# Shaping a minibinder against a DciA family protein

The target is a DciA family protein from Burkholderiales, and the sequence used here may represent a single domain. Its binding site includes a helical surface rich in methionine and leucine, with beta strands and loops nearby.

Target sequence: MSITLKTPMNMQQAMHGSPMLAQLMRMAEETRACMAVIRPLLPAALRGAVRPGPMQDGTWCLLIAHTAAAAKLRQLAPALLAALRAKGHEVQTLRFKVQPPPDSKIQEKTRWP

Starting binder, a three-helix design of 82 residues: SGPWVFAAERLERMLASGHPKAVKLLKAFLDGVHKFAKSSSREDRREVLRILQRIIKFKPVKEDPEAMRKIKAVIKLLKKLL

Predicted starting complex, target first:
């Protein structure tokens, strides 16, 4: 599926000249759009616990900060999936994987091995 | 956040997971940013810069001379445009 009307003209020009960039942008936009659908449906307390993970073969994996959040999110899964499908996303299954975030957004950041 | 930020975030996750296309996609992303950086907001340029300063440290990037040359050039450009 092509990237939507929200892509600025300068990005559209860049994507036209680069199939690899266009692929990257489709991957990034699909994830963003799906997160935009589900985020309002999450209780505010859970929003910080959810990160997008891989999507493959109709299965979208959500990365969850801790076990308690994952248990609550699994109870929401039917509503989340229904909302995704109502917006036209081809997500058949949600998976919830507990994966603590990397050591904050920083950066110890300074030097990865 | 604009689409360049979302793309940079996606690349960082791909690099962290060892995705086999990550470095090739990064090079295409860097070419795009280099050509169109002035067309994005200052806030988006600042955020892309922050992400690239993390991306440059990944081993697959450091081991690719072309990727290192491109990312250094883009980092320099974005700093100039802030």
């Amino acid at each position: 599926m092509s990237i939507t009307l929200k892509t600025p003209m300068n990005m559209q020009q860049a994507m036209h000249g680069s199939p690899m960039l266009a692929q990257l942008m489709r991957m990034a936009e699909e994830t963003r759009a799906c997160m935009a659908v589900i985020r309002p449906l999450l209780p505010a307390a859970l929003r910080g616990a959810v990160r997008p993970g891989p999507m493959q073969d109709g299965t979208w994996c959500l990365l969850i900060a801790h076990t308690a959040a994952a248990a609550k999110l699994r109870q929401l899964a039917p509503a989340l999936l229904a909302a995704l499908r109502a917006k036209g996303h081809e997500v058949q299954t949600l998976r919830f994987k507990v994966q603590p975030p990397p050591d904050s957004k920083i950066q110890e950041k300074t030097r990865w091995p | 956040s604009g689409p360049w930020v979302f793309a940079a975030e996606r690349l960082e996750r791909m690099l962290a997971s060892g995705h086999p296309k990550a470095v090739k996609l990064l090079k295409a992303f860097l070419d795009g940013v280099h050509k169109f950086a002035k067309s994005s907001s200052r806030e988006d340029r600042r955020e892309v810069l922050r992400i690239l300063q993390r991306i440059i440290k990944f081993k697959p990037v450091k081991e690719d001379p072309e990727a290192m040359r491109k990312i250094k050039a883009v980092i320099k450009l974005l700093k100039k445009l802030l």

Nothing was measured: every structure and binding effect described here is a computed prediction. Each variant is made from the best design so far and compared with it.

## Positions across the three binder helices

If F6E were made, would binding to the target suffer? Yes, predicted binding weakens. F6, in the binder's first helix, rests against target R32. Glutamate might seem a natural partner for arginine, but this variant cannot be placed reliably on the target, so nothing shows that the charges pair.

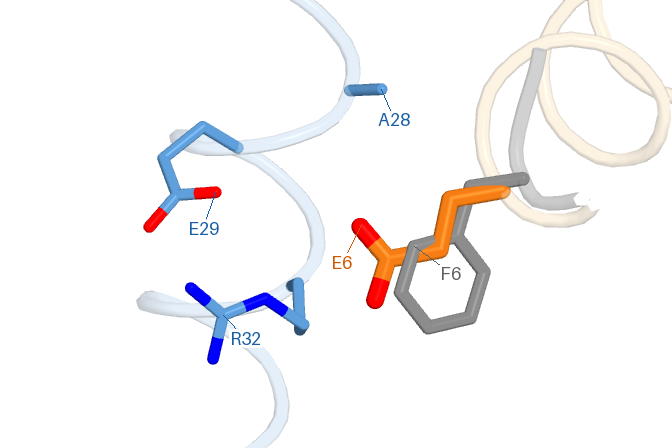
Binder F6E beside target A28, E29 and R32, with the old side chain gray, the new one orange and target residues blue. The close-ups each come from a single predicted structure, whose polar contacts are dashed; the description keeps to bonds found in a majority of the models.

How does K57E affect recognition of the target? Predicted recognition looks essentially the same. Binder K57, in the third helix, has no consistent partner in the starting design, which may explain why reversing its charge matters little. The variant's placement is uncertain, however, and lysine stays.

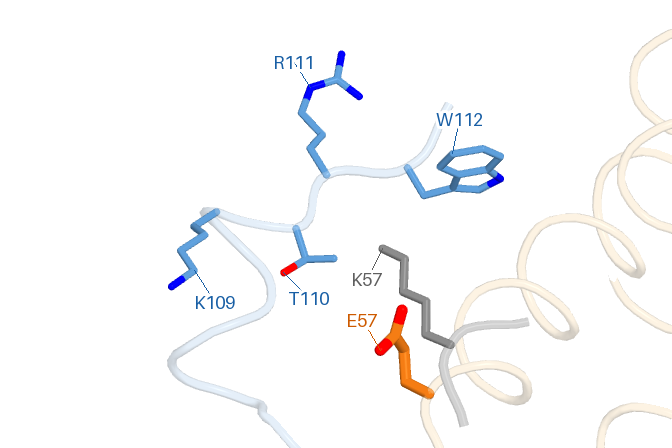
Binder K57E shown with target K109, T110, R111 and W112.

Should A28R be avoided? Yes, modelled binding drops. Binder A28, in the second helix, sits against target M20 and L21. A long, charged arginine may fit poorly on this nonpolar patch, though there is no dependable model of the complex to confirm it.

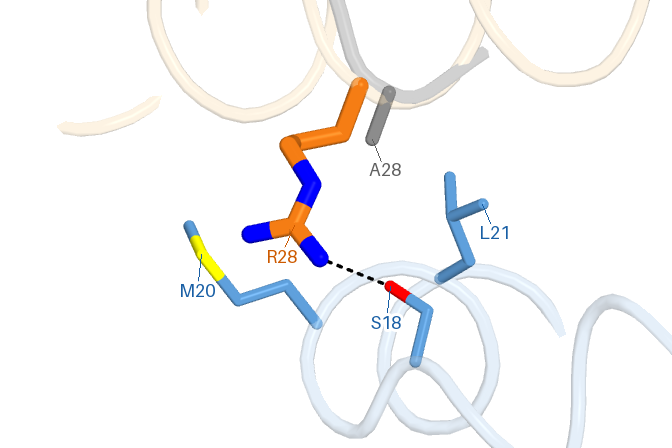
Binder A28R near target S18, M20 and L21.

What does A7L do to affinity for the target? It raises predicted affinity greatly. Alanine at this first-helix position touches only target L24, whereas leucine also reaches M11 and M25, probably filling hydrophobic space that alanine leaves empty. Elsewhere, binder F6 gains target M25, and binder R13 meets target L63 and hydrogen-bonds to the backbone of P52, although binder R10 loses target L24. A7L is carried forward.

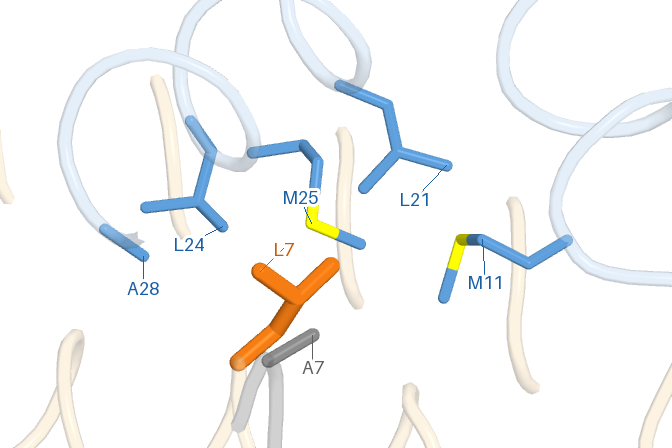
Binder A7L among target M11, L21, L24, M25 and A28.

## The target's methionine-rich helical surface

Suppose F6S is introduced: what happens to binding? It is predicted to decrease sharply. Binder F6 now lies across target M25, A28, E29 and R32, and the small, polar serine holds none of these contacts. Binder S17 also loses target P54, and binder F29 loses target L21. Together with F6E, this suggests that the position needs a broad nonpolar side chain.

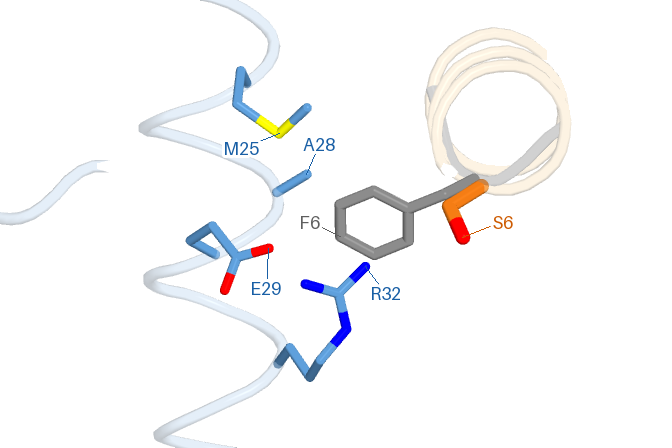
Binder F6S facing target M25, A28, E29 and R32.

Assume W4M were introduced. Is binding predicted to drop? Yes, steeply. W4, near the start of the binder's first helix, covers target M11, A14 and L21. Methionine is also hydrophobic, but its thin, flexible chain may be a poor substitute for the broad indole ring. Its own contacts are unknown because the modelled arrangement is unreliable.

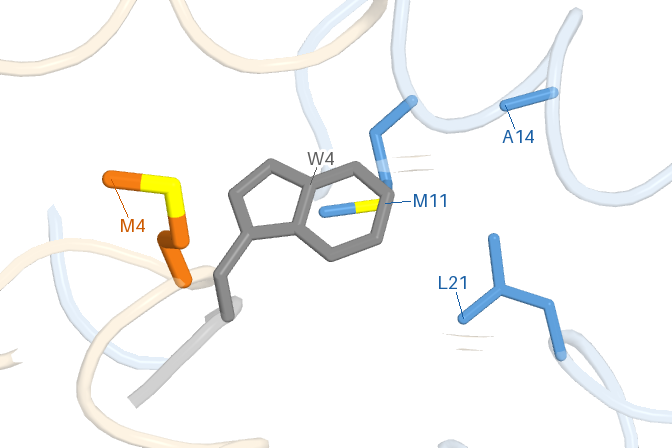
Binder W4M with target M11, A14 and L21.

Would binding suffer if P3I were made? Yes, it is expected to weaken. Binder P3 touches target M11, and isoleucine adds P8 and M25, while binder F29 loses target L21. The contacts do not clearly explain the decline; proline may simply suit the beginning of this helix.

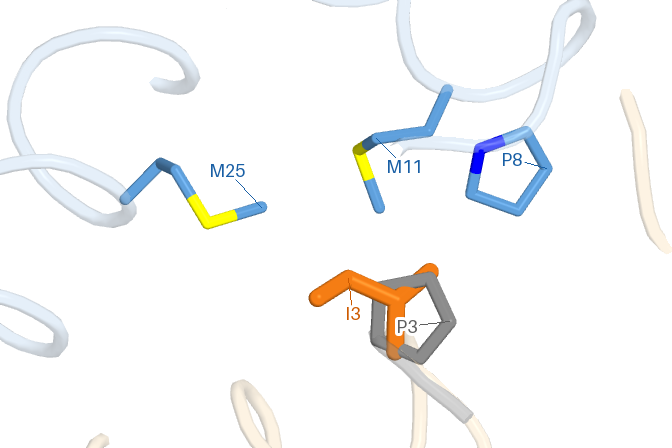
Binder P3I beside target P8, M11 and M25.

What effect does A28E have on recognition? Predicted recognition suffers badly. Binder A28 lies against target M20, and the glutamate variant yields no trustworthy bound structure. Since both charges fare worse than alanine here, the position probably favors a small, uncharged residue.

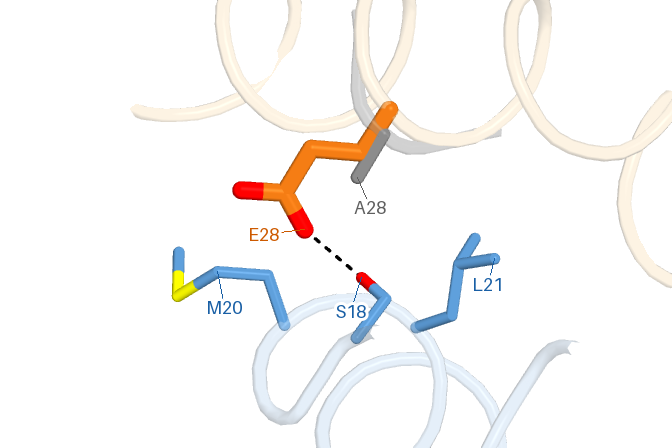
Binder A28E near target S18, M20 and L21.

## The target's helices and neighboring strands

Is R10Y a mutation to avoid? No, it boosts predicted binding. R10, midway along the binder's first helix, touches only target A28. Tyrosine keeps that contact and adds target L24, M27, T31 and P54, so its ring appears to bridge helix and strand. Binder M14 shifts from target M27 to P54, while binder S17 gains target C61 and a backbone hydrogen bond to R95. R10Y joins A7L in the best design so far.

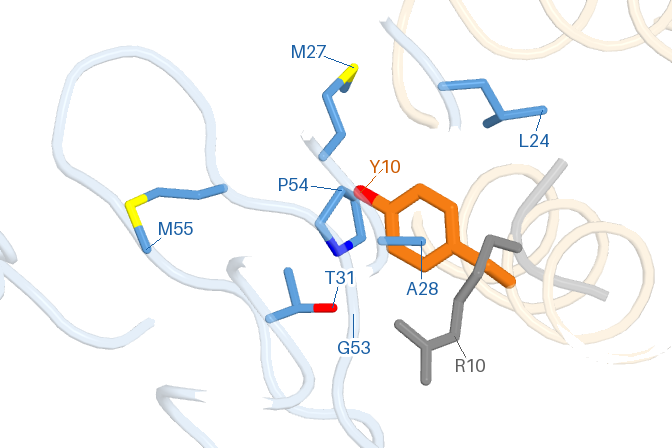
Binder R10Y among target L24, M27, A28, T31, G53, P54 and M55.

What does F36Y do to affinity? Nothing meaningful; computed affinity holds steady. Either ring at this second-helix position rests on target N10, Q13 and A14, and the added hydroxyl finds no new partner. The mutation is not kept at this step.

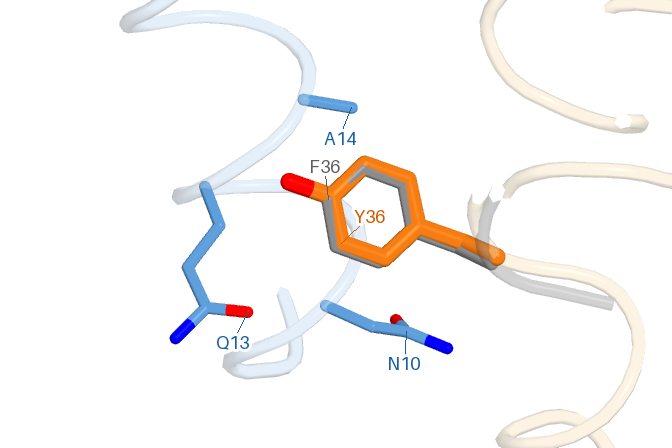
Binder F36Y against target N10, Q13 and A14.

What happens to binding with L7F? Modelled binding decreases greatly. Phenylalanine retains leucine's contacts with target M11, L24 and M25 and adds A28. However, binder F6 loses target M25 and E29, and binder F29 loses target L21. The rigid ring probably disturbs the surrounding fit, suggesting that alanine is too small here and phenylalanine too bulky.

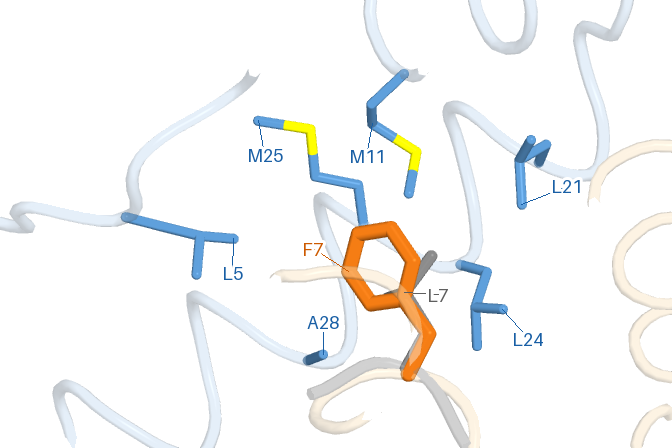
Binder L7F among target L5, M11, L21, L24, M25 and A28.

Assume F6K, Y10H, R13I and F29W were introduced together. Is binding predicted to drop? Yes, by a wide margin. Binder K6 gives up the ring's contacts and brings a positive charge close to target R32. Binder H10 keeps target M27, A28 and T31 but loses L24 and P54. Binder I13 touches target P52 and G53, without arginine's hydrogen bond or its contact with L63, while binder W29 still meets target L21 and L24. Binder M14 and S17 also lose strand contacts. Charge repulsion and a looser fit are plausible causes, but no single mutation can be blamed.

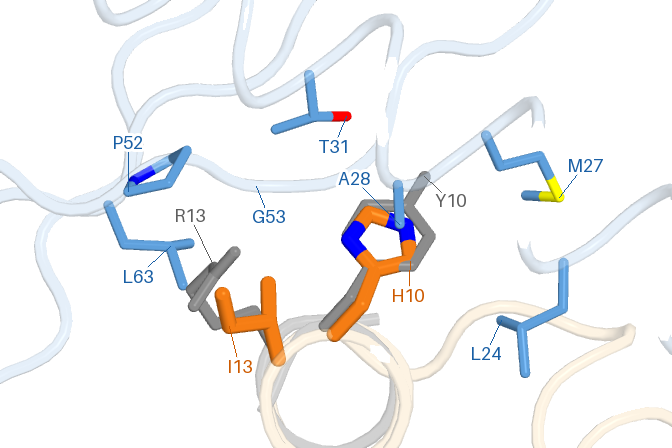
Binder Y10H and R13I with target L24, M27, A28, T31, P52, G53 and L63.

## The strand surface and the periphery

If R46K were made, would binding suffer? No, it is predicted to hold steady. Neither side chain at this third-helix position engages the target consistently, and the positive charge is preserved. The binder keeps R46.

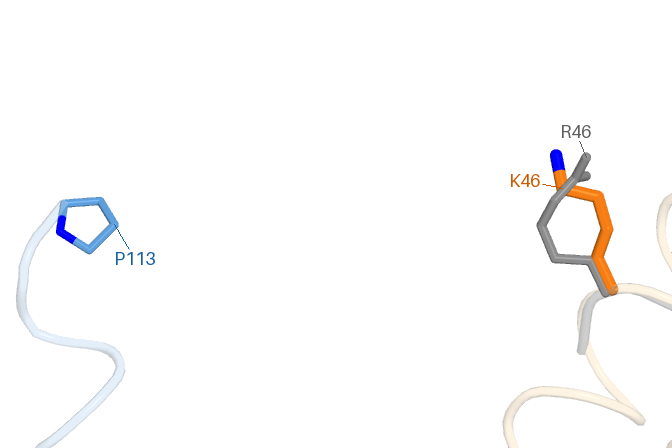
Binder R46K shown with target P113.

How do Y10F, R13Y, S17A and F36Y together affect recognition? Predicted recognition improves. Binder F10 keeps all of tyrosine's partners, so those contacts do not appear to need the hydroxyl. Binder Y13 loses the hydrogen bond to target P52 but lies against R51, P52 and L63. Binder A17, like serine, touches target P54 and C61 and keeps the backbone hydrogen bond to R95, and binder Y36 has unchanged partners.

In addition, binder M14 regains target M27, and binder A16 meets target L63. Better nonpolar coverage of the strands may explain the gain, but only F36Y has been tried alone, with little effect, so the credit belongs to the group. All four mutations are carried forward.

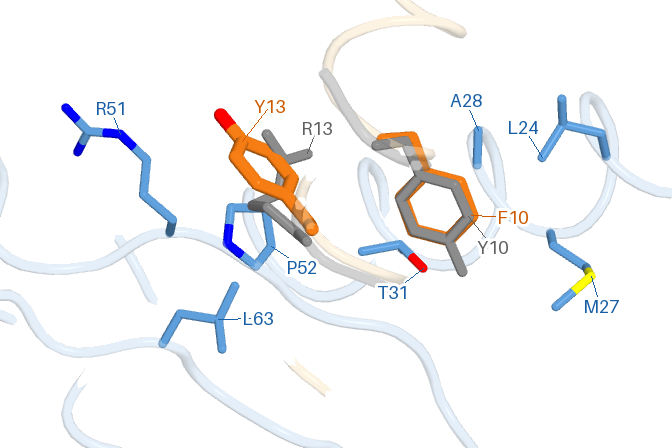
Binder Y10F and R13Y with target L24, M27, A28, T31, R51, P52 and L63.

Should K21H be avoided? Not necessarily; it is predicted to be neutral. K21, in the binder's second helix, only grazes target Q23, and histidine makes no lasting contact, so there seems little to lose. Lysine stays.

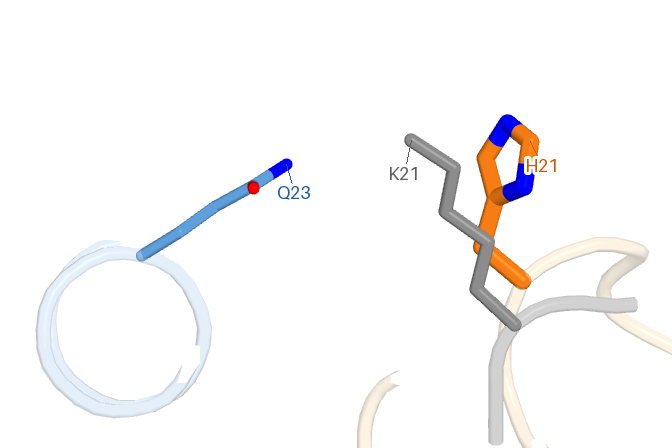
Binder K21H near target Q23.

What does A16I do to affinity? Predicted affinity stays about level. Binder A16, late in the first helix, touches target L63 and Q99 and makes a backbone hydrogen bond to K97. Isoleucine preserves these interactions and also leans against K97. The extra bulk appears tolerated without being useful, and alanine is retained.

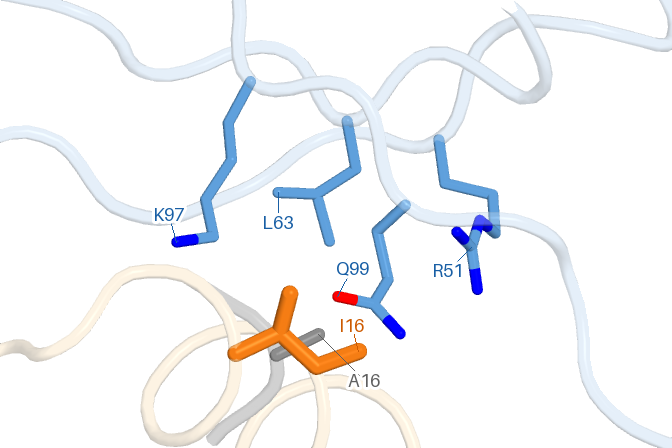
Binder A16I beside target R51, L63, K97 and Q99.

## The whole interface

The best design overall carries A7L, R10F, R13Y, S17A and F36Y. It is predicted to bind far better than the starting design, and its interface is modelled with confidence.

Final sequence: SGPWVFLAEFLEYMLAAGHPKAVKLLKAFLDGVHKYAKSSSREDRREVLRILQRIIKFKPVKEDPEAMRKIKAVIKLLKKLL

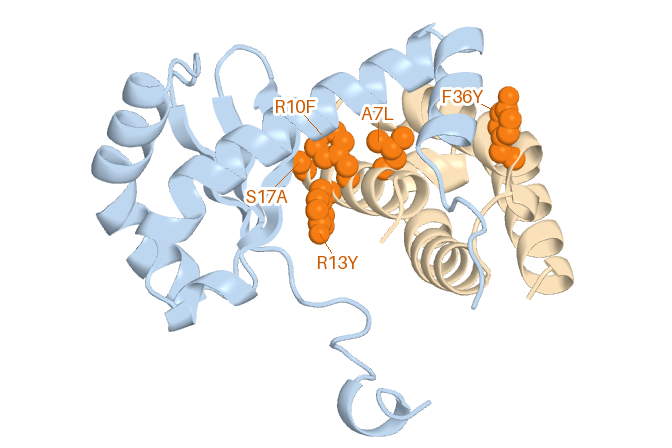
The final complex, with the target pale blue, the binder pale orange and side chains that differ from the start as orange spheres.

The predictions favor a binder whose first helix lays a hydrophobic face across the target's helices and onto its strands. That means broad aromatic rings at binder positions 4 and 6, a medium-sized leucine at 7, and tyrosine or phenylalanine at 10 to span target L24 and P54. Binder Y13 and A17 suit the strands, though the evidence comes from a combined variant. In the second helix, small A28 sits against target M20, while F29 covers target L21 and L24.

Binder positions 16, 21, 36 and 46 tolerate the mutations tried. So does 57 in the starting design, although K57 forms a salt bridge with target D103 in the final model. The predictions argue against polar or charged residues at binder position 6, long charged side chains at 28, methionine at 4, isoleucine at 3 and phenylalanine at 7. As the last two show, touching more of the target need not help when contacts elsewhere are lost.